# Helix Against Strand: Side-Chain Replacements in a Minibinder for a Single-Stranded DNA-Binding Protein

The surface to be covered is a patch of neighboring strands with loops at its edge. It offers greasy side chains, a sulfur-containing methionine and many charged groups, most of them positive. It belongs to the single-stranded DNA-binding protein from Stenotrophomonas, and the binder is an 83-residue helical minibinder that covers it mainly with its first and last helices, 1 and 4. Structures and outcomes alike are computed here; nothing has been measured in an assay.

Target sequence: MKIQILSDKVLTKSIPARGERAAMQFNEQVAAILDNDGGFPKPFKISLEAGEHPYRPGMYTFDPASFVTDEYERLKIGRGIKLIAIDEKVPPPVKAS

Starting binder sequence: GEEEAEIRYVVERFLDRYDDNPEARRAVRRIKRLMRRGVRDPNIFRRARRALQREVRRRGDESQDAQDALNAIDFYIDFIANQ

A model of the two together, with the target as the first chain:
């Protein structure tokens, strides 16, 4: 299974501070699952930890550390998806001129 | 409308971070279900929040994820109470 990152843009969502309750925020990055059958990429969001750099554009696969088991021994995503870069050649850019 | 949907999305993201055991998970899932069904009664949410807090305290859980989940519910309660 291949995952594509097209942009290192970080999306930030927040809850404002109120009284003694501190402001809270989380960061996200858009990724897409690529279909072997040539279908449209299926977008999804990856949670980034505070201070974590976004993934650079490129090709990835799921890090097995993304997955944990629940109390029924079913596989689920843990705290968030993690990616491992794969060695895939990027097509040359279309030449200007 | 769109503001409420955005608030639900954000609150759910914080709740999703806290999913450690059957009792906590049950409390979180109830809150998410109430939000998705459009329940507006703050007291229903306060009861669900108390159930989650009791589980957090029973476990002695001092994690940031537990605190964030409780704070997110409080934010949502404040939002619907001021509608």
């Amino acid at each position: 299974m291949k995952i594509q990152i097209l942009s290192d843009k970080v999306l930030t969502k927040s809850i404002p501070a109120r009284g003694e309750r501190a402001a809270m925020q989380f960061n996200e990055q858009v990724a897409a699952i690529l279909d072997n059958d040539g279908g449209f990429p299926k977008p999804f969001k990856i949670s980034l930890e505070a201070g974590e750099h976004p993934y650079r554009p490129g090709m990835y696969t799921f890090d097995p550390a993304s997955f944990v088991t629940d109390e029924y021994e079913r596989l689920k995503i843990g705290r968030g998806i993690k990616l491992i870069a794969i060695d895939e050649k990027v097509p040359p850019p279309v030449k200007a001129s | 409308g769109e503001e409420e949907a955005e608030i639900r999305y954000v609150v759910e993201r914080f709740l999703d971070r806290y999913d450690d055991n059957p009792e906590a998970r049950r409390a979180v899932r109830r809150i998410k279900r109430l939000m998705r069904r459009g329940v507006r009664d703050p007291n229903i949410f306060r009861r669900a929040r108390r159930a989650l807090q009791r589980e957090v305290r029973r476990r002695g859980d001092e994690s940031q994820d537990a605190q964030d989940a409780l704070n997110a519910i409080d934010f949502y309660i404040d939002f619907i109470a001021n509608q």

The starting design is the first reference. A trial predicted to bind better becomes the new reference; otherwise the reference stays.

## Phe14Met and Asp74Glu

What happens when helix 1 swaps an aromatic ring for a flexible chain, and helix 4 lengthens an acid? In the binder, Phe14 packs against target Ile15, Met24, Gln25 and Phe26, while Asp74 lies against target Arg21.

The pair is computed to be highly unfavorable, and the reference stays. The model no longer places the binder with confidence, so no new contacts can be read. Losing the aromatic ring at 14 may contribute, but the two replacements are not separated.

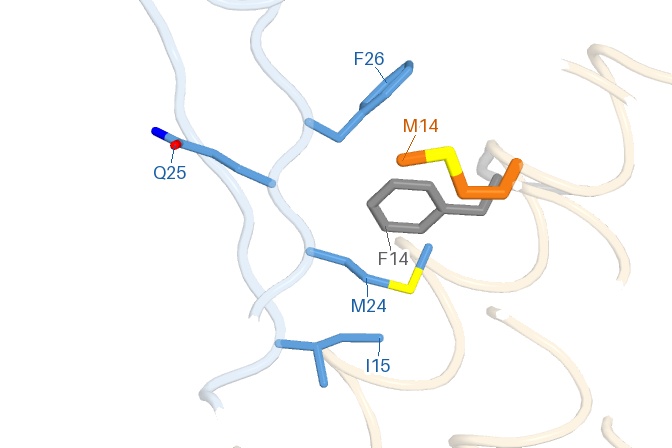
Close-up of Phe14Met near target Ile15, Met24, Gln25 and Phe26, with the old side chain gray, the new one orange and the target's residues blue. These views use one predicted model apiece and draw its polar contacts as dashes; the discussion ignores those that don't recur across predictions.

## Glu6Met, Val10Met, Phe14Trp and Arg25Met

Can helix 1 take larger or greasier side chains while helix 2 gives up a charge? Glu6 forms a salt bridge with target Lys13, Val10 packs on Ile15 and Phe26, Phe14 fills the site described above, and Arg25, on helix 2, pairs with target Glu71.

This set is predicted to bind much worse, so it is not carried forward. Again the complex has no trustworthy placement. One plausible factor is that methionine at 6 cannot answer the positive charge of Lys13, though four changes share the result.

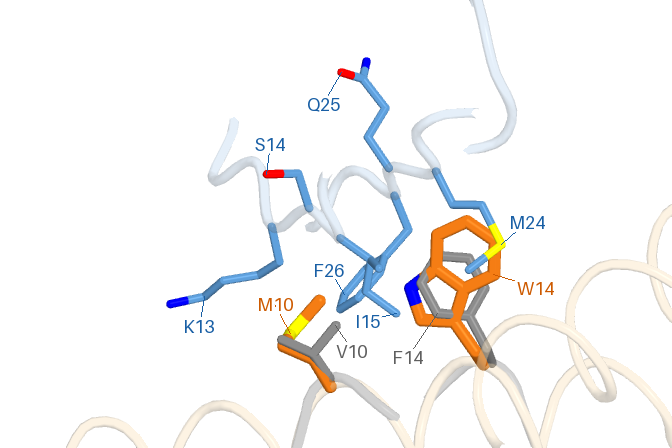
Close-up of Val10Met and Phe14Trp, with the variant laid onto the earlier design's pose, near target Lys13, Ser14, Ile15, Met24, Gln25 and Phe26.

## Arg17Glu, Asp74Trp, Phe75Val and Asp78Trp

How does the interface respond when charges change on both helices? On helix 1, Arg17 sits near target Arg79, a like charge. On helix 4, Asp74 touches Arg21, Phe75 packs on Ile15 and Pro16, and Asp78 forms salt bridges with Arg18 and Arg21.

The combination is computed to be highly unfavorable; the reference is unchanged. No dependable interface remains to inspect. Tryptophan at 78 has no negative charge to offer the two target arginines, which probably hurts, but the other replacements may matter as much.

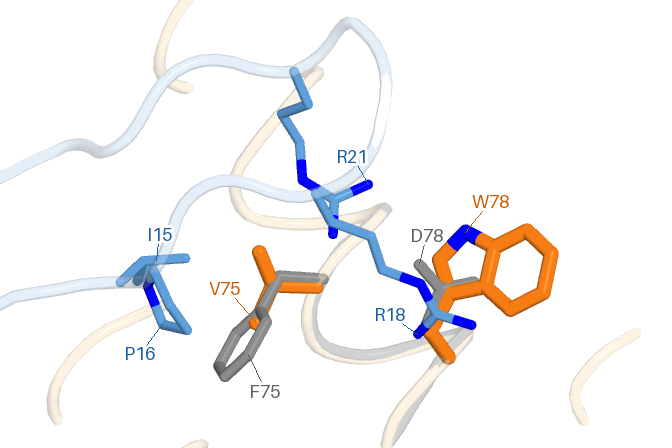
Close-up of Asp78Trp and Phe75Val, with the variant laid onto the earlier design's pose, near target Ile15, Pro16, Arg18 and Arg21.

## Asn71Leu

Would a greasy side chain serve better in the middle of helix 4? Asn71 packs on target Arg21 and Met24.

Alone, this replacement is predicted to bind worse, and the asparagine stays. Leu71 touches the same two residues, but Asp78 no longer packs on Arg18. A nonpolar side chain is probably a poorer neighbor for charged Arg21, even if it suits Met24.

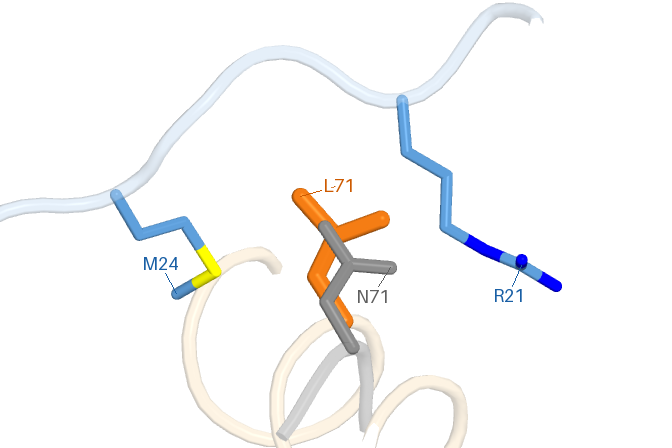
Close-up of Asn71Leu near target Arg21 and Met24.

## Glu6Arg and Ala72Tyr

What if the charge at 6 is reversed while a small residue on helix 4 becomes a large one? Glu6 is paired with target Lys13; Ala72 makes only slight contact with Ile15 and Met24.

Together they are computed to be highly unfavorable, leaving the reference as it was. The predicted placement is too uncertain to show contacts. Arg6 would bring a positive charge toward positive Lys13, a likely source of repulsion, though the bulk of Tyr72 could also be responsible.

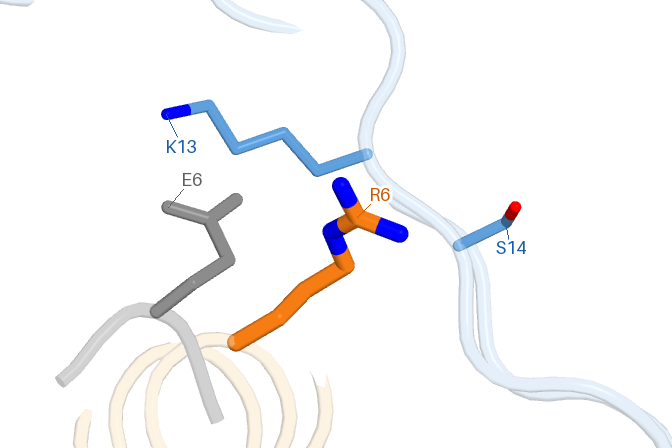
Close-up of Glu6Arg near target Lys13 and Ser14.

## Tyr9Arg, Val10Met, Asn71Ala and Asn82Gln

Can a new charge on helix 1 work alongside three uncharged replacements? Tyr9 packs on target Glu28 and hydrogen-bonds to it. Val10 covers Ile15 and Phe26, Asn71 covers Arg21 and Met24, and Asn82, near the end of helix 4, only grazes Arg18.

The set is predicted to bind worse and is set aside. Arg9 gains a salt bridge with Glu28 but lies close to like-charged Lys45. Met10 adds contact with Lys13, Ala71 keeps both of its partners, and Gln82 still only grazes Arg18. Elsewhere, Phe14 loses Ile15 and Gln25, and Arg25 loses Glu71. Repulsion from Lys45 may offset the new salt bridge, but the contributions cannot be divided.

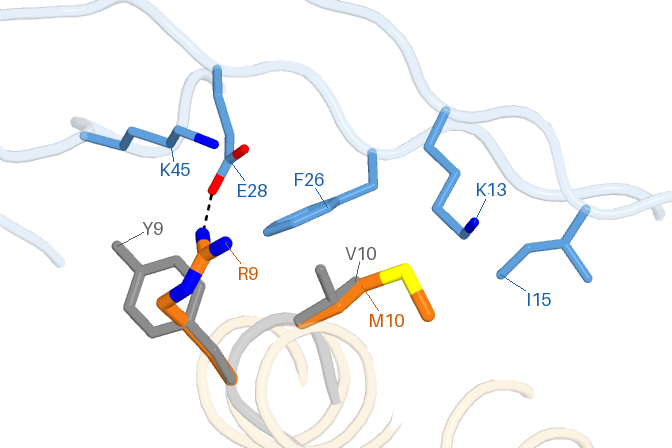
Close-up of Val10Met and Tyr9Arg, with the old binder laid onto the new pose, near target Lys13, Ile15, Phe26, Glu28 and Lys45.

## Arg13Ser, Phe14Met, Arg25His and Asp74Pro

What do a shorter residue at 13, methionine at 14, histidine at 25 and proline at 74 do together? Arg13 packs on target Phe26, Phe14 on its four-residue site, Arg25 pairs with Glu71, and Asp74 rests on Arg21.

This group is computed to be unfavorable, and the reference holds. Ser13 still reaches Phe26 and Pro74 still reaches Arg21, but Met14 keeps only Met24, and His25 has no lasting partner. The shrunken contact at 14 is a reasonable suspect; proline, which fits poorly inside helices, is another.

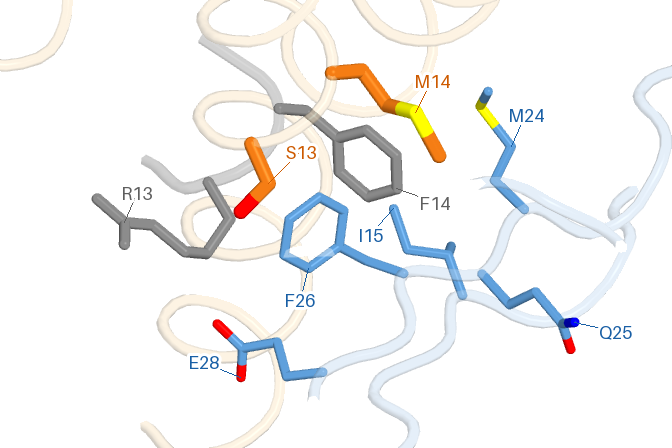
Close-up of Phe14Met and Arg13Ser near target Ile15, Met24, Gln25, Phe26 and Glu28.

## Tyr9Asp

Is an acid acceptable at 9? Tyr9 packs on and hydrogen-bonds to target Glu28.

On its own, aspartate is predicted to bind worse, so tyrosine remains. Asp9 forms a salt bridge with Lys13 but sits near Glu28, which is also negative. That repulsion, with the loss of the tyrosine's contacts, likely outweighs the gain.

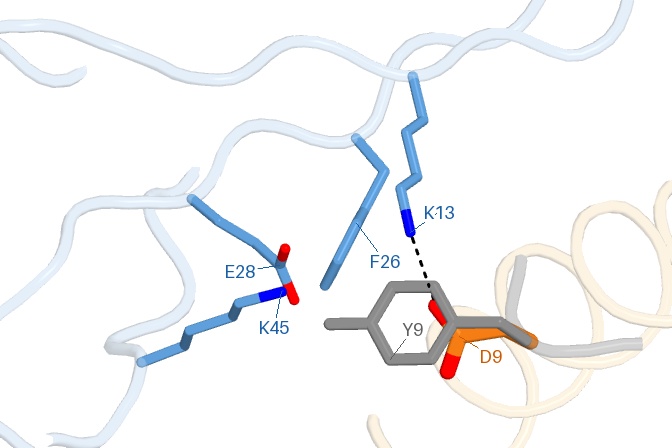
Close-up of Tyr9Asp near target Lys13, Phe26, Glu28 and Lys45.

## Tyr9Arg

If the charge is positive instead, does position 9 fare differently? The residue replaced is the same Tyr9, with the same packing and hydrogen bond at Glu28.

This single replacement, too, is computed to be unfavorable. Arg9 shows no salt bridge with Glu28 here and lies near like-charged Lys45, while the backbone of Arg17 gains a hydrogen bond to Arg79. Losing the neutral, aromatic tyrosine for a charge beside Lys45 probably explains the result.

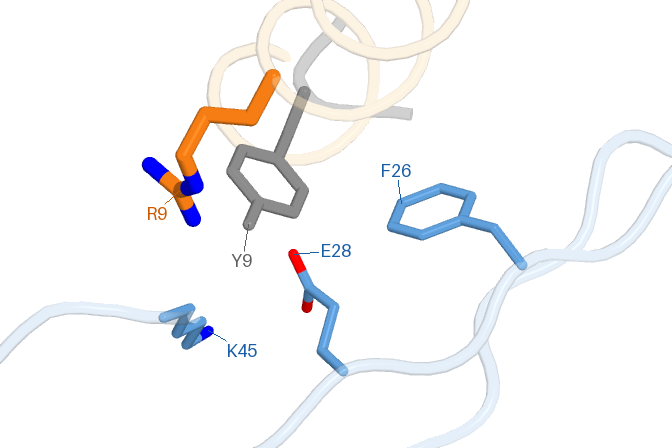
Close-up of Tyr9Arg near target Phe26, Glu28 and Lys45.

## Phe75Ala

What follows when a large ring on helix 4 is cut back to a methyl group? Phe75 packs on target Ile15 and Pro16.

Alanine is predicted to bind better, and it enters the reference. Ala75 touches Ile15 and Arg21. Tyr9 gains Lys13, and Arg17 gains Phe26 and Arg79, yet Glu6 loses its salt bridge, Val10 loses Phe26 and Phe14 loses Ile15. The contact list does not settle the matter; the smaller side chain may simply let the helices sit more comfortably.

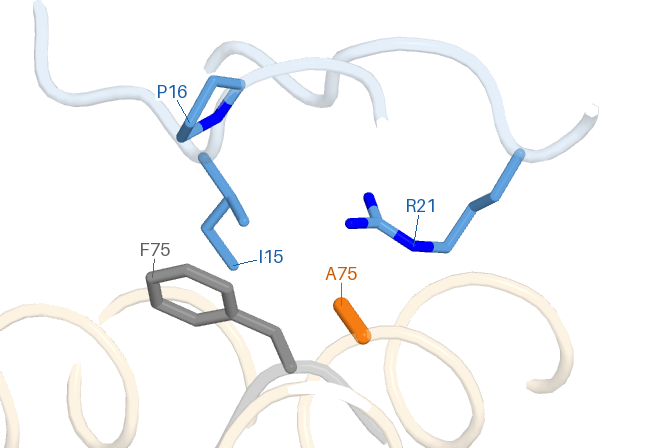
Close-up of Phe75Ala near target Ile15, Pro16 and Arg21.

## Val10Ile and Asn82Asp

Can one extra carbon on helix 1 and a new negative charge on helix 4 work together? In the updated reference, Val10 packs on target Lys13 and Ile15, and Asn82 hydrogen-bonds to Arg18.

The pair is computed to be favorable, and both replacements are carried forward. Ile10 reaches Lys13, Ser14, Ile15 and Phe26, while Asp82 makes a salt bridge with Arg18. Glu6 regains its salt bridge with Lys13, though Arg17 no longer packs on Phe26 or Arg79. Greater greasy contact and opposite charges both fit the result, but neither can claim it alone.

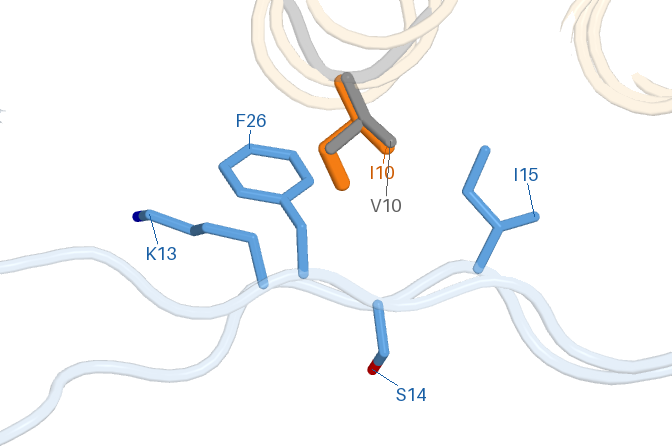
Close-up of Val10Ile near target Lys13, Ser14, Ile15 and Phe26.

## Ile10Leu, Arg17Ile, Asp19Val and Arg29Asn

Does the binder need its particular greasy shape at 10 and its charges at 17, 19 and 29? Ile10 packs on the four residues just listed. Arg17 hydrogen-bonds to target Ser47, Asp19, in a loop, pairs with Lys76, and Arg29, on helix 2, pairs with Glu71 while lying near Lys76.

The four together are predicted to bind much worse, and none is kept. Leu10 retains only Lys13 and Ile15, Ile17 and Val19 barely meet the target, and Asn29 has no stable contact. Losing several polar partners at once is the likeliest general cause.

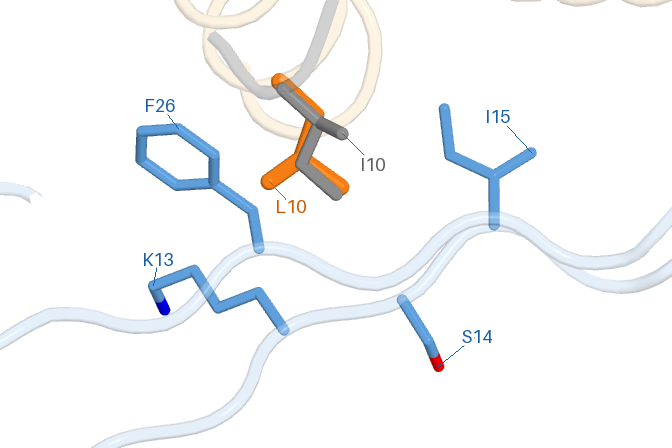
Close-up of Ile10Leu near target Lys13, Ser14, Ile15 and Phe26.

## Phe14Gln and Ala75Phe

What if 14 becomes polar while 75 regains its ring? Phe14 now packs on target Met24, Gln25 and Phe26, and Ala75 on Ile15 and Arg21.

The result is computed to be highly unfavorable, so the reference does not move. The binder's position is not reliably predicted. Polar glutamine is probably a weak substitute for phenylalanine in this largely greasy site, but the restored bulk at 75 may share the blame.

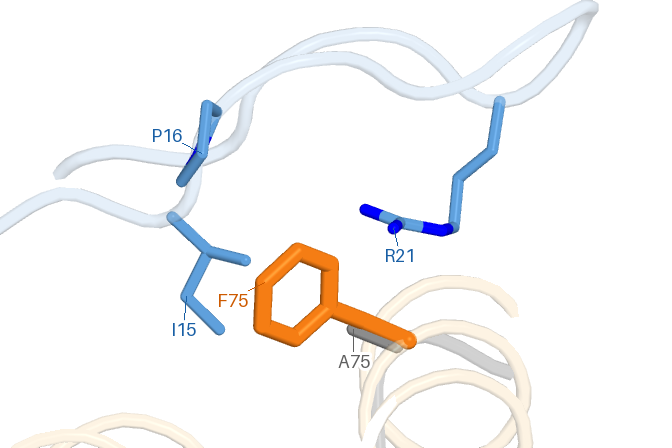
Close-up of Ala75Phe, with the variant laid onto the earlier design's pose, near target Ile15, Pro16 and Arg21.

## Ile7Leu, Arg13Gln, Asp19Thr and Val28Ile

How do two subtle greasy swaps combine with the removal of two charges? Ile7 packs on target Ile15, Arg13 on Phe26, and Asp19 pairs with Lys76; Val28, on helix 2, has no steady target contact.

This set is predicted to bind better, and all four replacements join the reference. Leu7 and Gln13 keep their partners, Thr19 packs on Gly78, and Ile28 remains without a target contact. Asn71 and Asp74 gain Arg21, although Arg25 loses Glu71. Removing positive charge at 13 may ease the approach to a largely positive surface, but no single replacement is isolated.

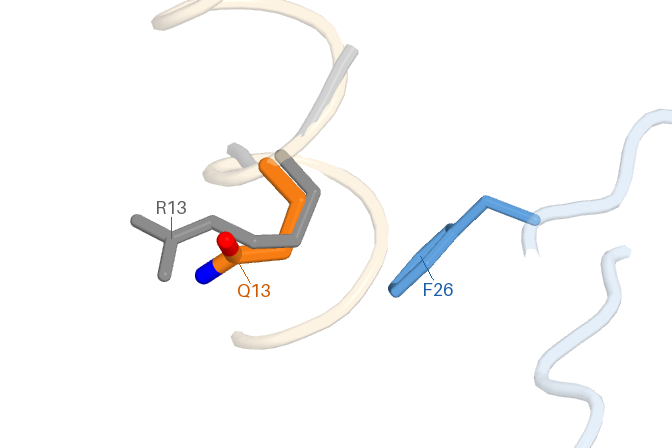
Close-up of Arg13Gln near target Phe26.

## Arg17Lys and Ala72Asn

Is any positive residue good enough at 17, and can 72 be polar? The side chain of Arg17 hydrogen-bonds to target Ser47 and to the backbone of Leu48, despite nearby Arg79. Ala72 just brushes Met24.

The pair is computed to be highly unfavorable and goes no further. Lys17 forms a salt bridge with Glu49 and packs on Arg79, but the hydrogen bonds to Ser47 and Leu48 are gone. Asn72 packs on Met24, while Ile10 loses Ile15. Keeping the charge evidently does not preserve arginine's contacts, though Asn72 may also contribute.

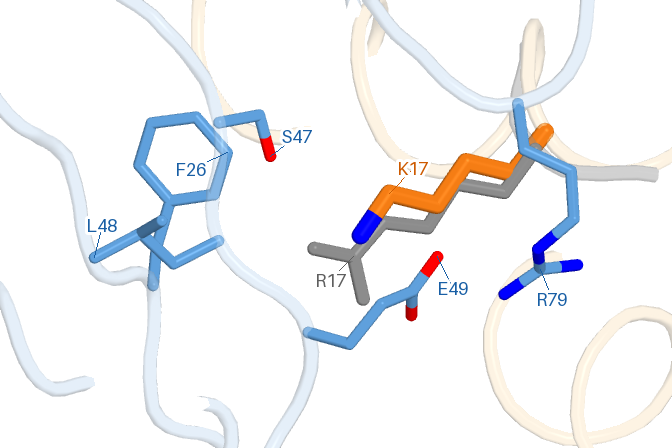
Close-up of Arg17Lys near target Phe26, Ser47, Leu48, Glu49 and Arg79.

## Phe14Trp, Asp65Ser, Asn71Gln and Asp74Ala

Can a larger ring at 14 accompany three changes on helix 4? Phe14 packs on target Met24, Gln25 and Phe26, Asp65 forms a salt bridge with Arg79, Asn71 packs on Arg21 and Met24, and Asp74 packs on Arg21.

Together they are predicted to bind much worse; the reference stands. Trp14 touches Ile15 as well as the original three, but Ser65 barely meets Arg79, Gln71 loses Arg21, and Ala74 only brushes it. Fewer negative charges facing target arginines is a likely cost, whatever tryptophan adds.

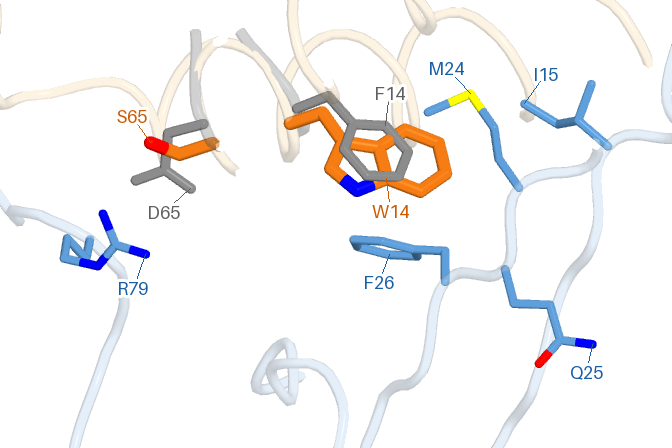
Close-up of Phe14Trp and Asp65Ser near target Ile15, Met24, Gln25, Phe26 and Arg79.

## Ile10Thr and Phe14Thr

What becomes of helix 1 with threonine at two greasy positions? Ile10 packs on target Lys13, Ile15 and Phe26; Phe14 packs on Met24, Gln25 and Phe26.

The double replacement is computed to be highly unfavorable and is dropped. Thr10 keeps only Phe26, and Thr14 merely grazes Met24 and Phe26. Leu7 loses Ile15, and Tyr9 loses Glu28. Smaller, more polar side chains probably leave the greasy patch poorly covered.

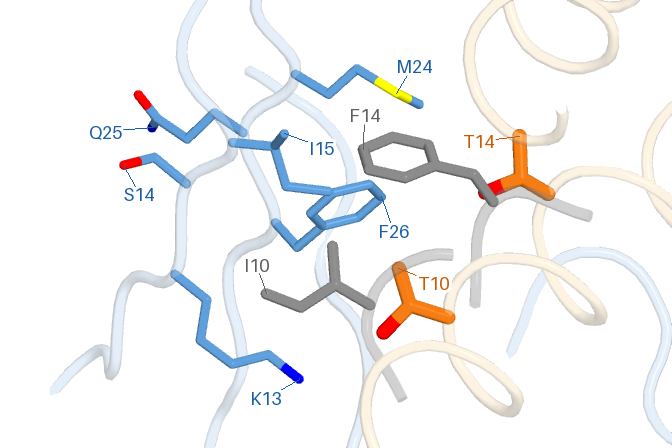
Close-up of Ile10Thr and Phe14Thr near target Lys13, Ser14, Ile15, Met24, Gln25 and Phe26.

## Asp68Ser and Asp82Glu

Does helix 4 need both of these aspartates exactly as they are? Asp68 packs on target Met24, and Asp82 forms a salt bridge with Arg18.

The pair is computed to be about neutral, neither better nor worse, so the reference is retained. Ser68 barely touches Met24, while Glu82 keeps the salt bridge. Preserving the negative charge at 82 may help explain the small effect.

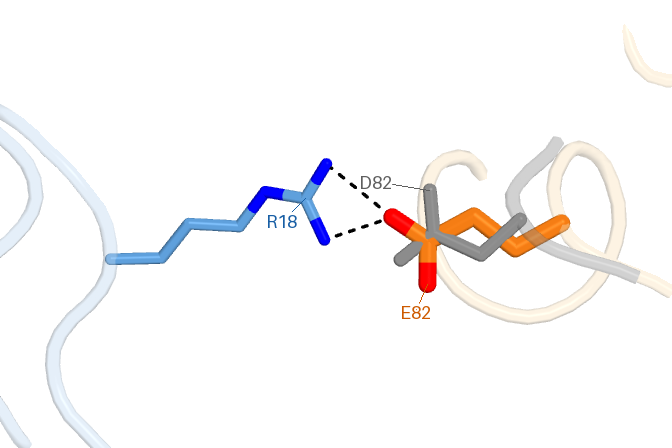
Close-up of Asp82Glu near target Arg18.

## The best design and what this target wants

The overall best is the reference set by Ile7Leu, Arg13Gln, Asp19Thr and Val28Ile, which also carries Phe75Ala, Val10Ile and Asn82Asp. It is predicted to bind much better than the starting design.

Final binder sequence: GEEEAELRYIVEQFLDRYTDNPEARRAIRRIKRLMRRGVRDPNIFRRARRALQREVRRRGDESQDAQDALNAIDAYIDFIADQ

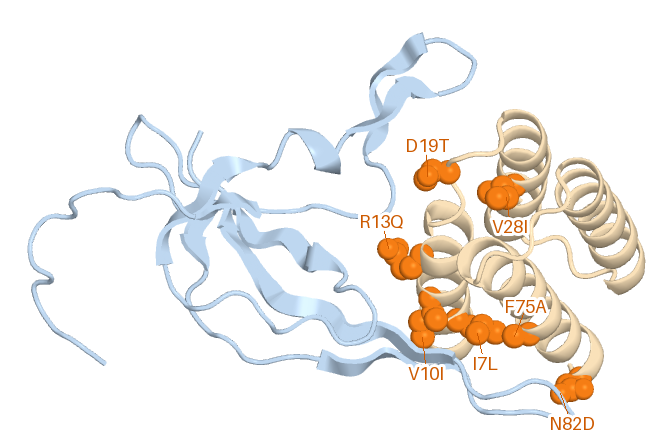
The whole final complex, with the target pale blue, the binder pale orange and the side chains that differ from the start shown as orange spheres.

The predictions favor a greasy center on helix 1. Position 10 does best with isoleucine, and position 14 with phenylalanine: methionine, tryptophan, glutamine and threonine at 14 all appear in losing sets, though never alone. Wider contact is not enough, as Trp14 shows.

Around that center, polar detail matters. Tyr9 is the clearest case, since aspartate and arginine each fare worse alone. Arg17 is favored for its hydrogen bonds, and lysine is not an evident equivalent. Glu6 suits Lys13, but its replacements were tested only in groups.

Helix 4 calls for acids facing target arginines: Asp65 toward Arg79, Asp74 toward Arg21, Asp78 toward Arg18 and Arg21, and an acid at 82 toward Arg18, where aspartate and glutamate look similar. Asn71 is preferred to leucine in a direct test. Position 75 favors small alanine over phenylalanine, also directly tested.

What to avoid, then, is a like charge beside Glu28 or Lys45, polar or undersized residues in the greasy center, and bulk at 75. Not every salt bridge is essential: the best design gives up Asp19's link to Lys76 and Arg25's to Glu71. Where replacements came together, these lessons remain tentative.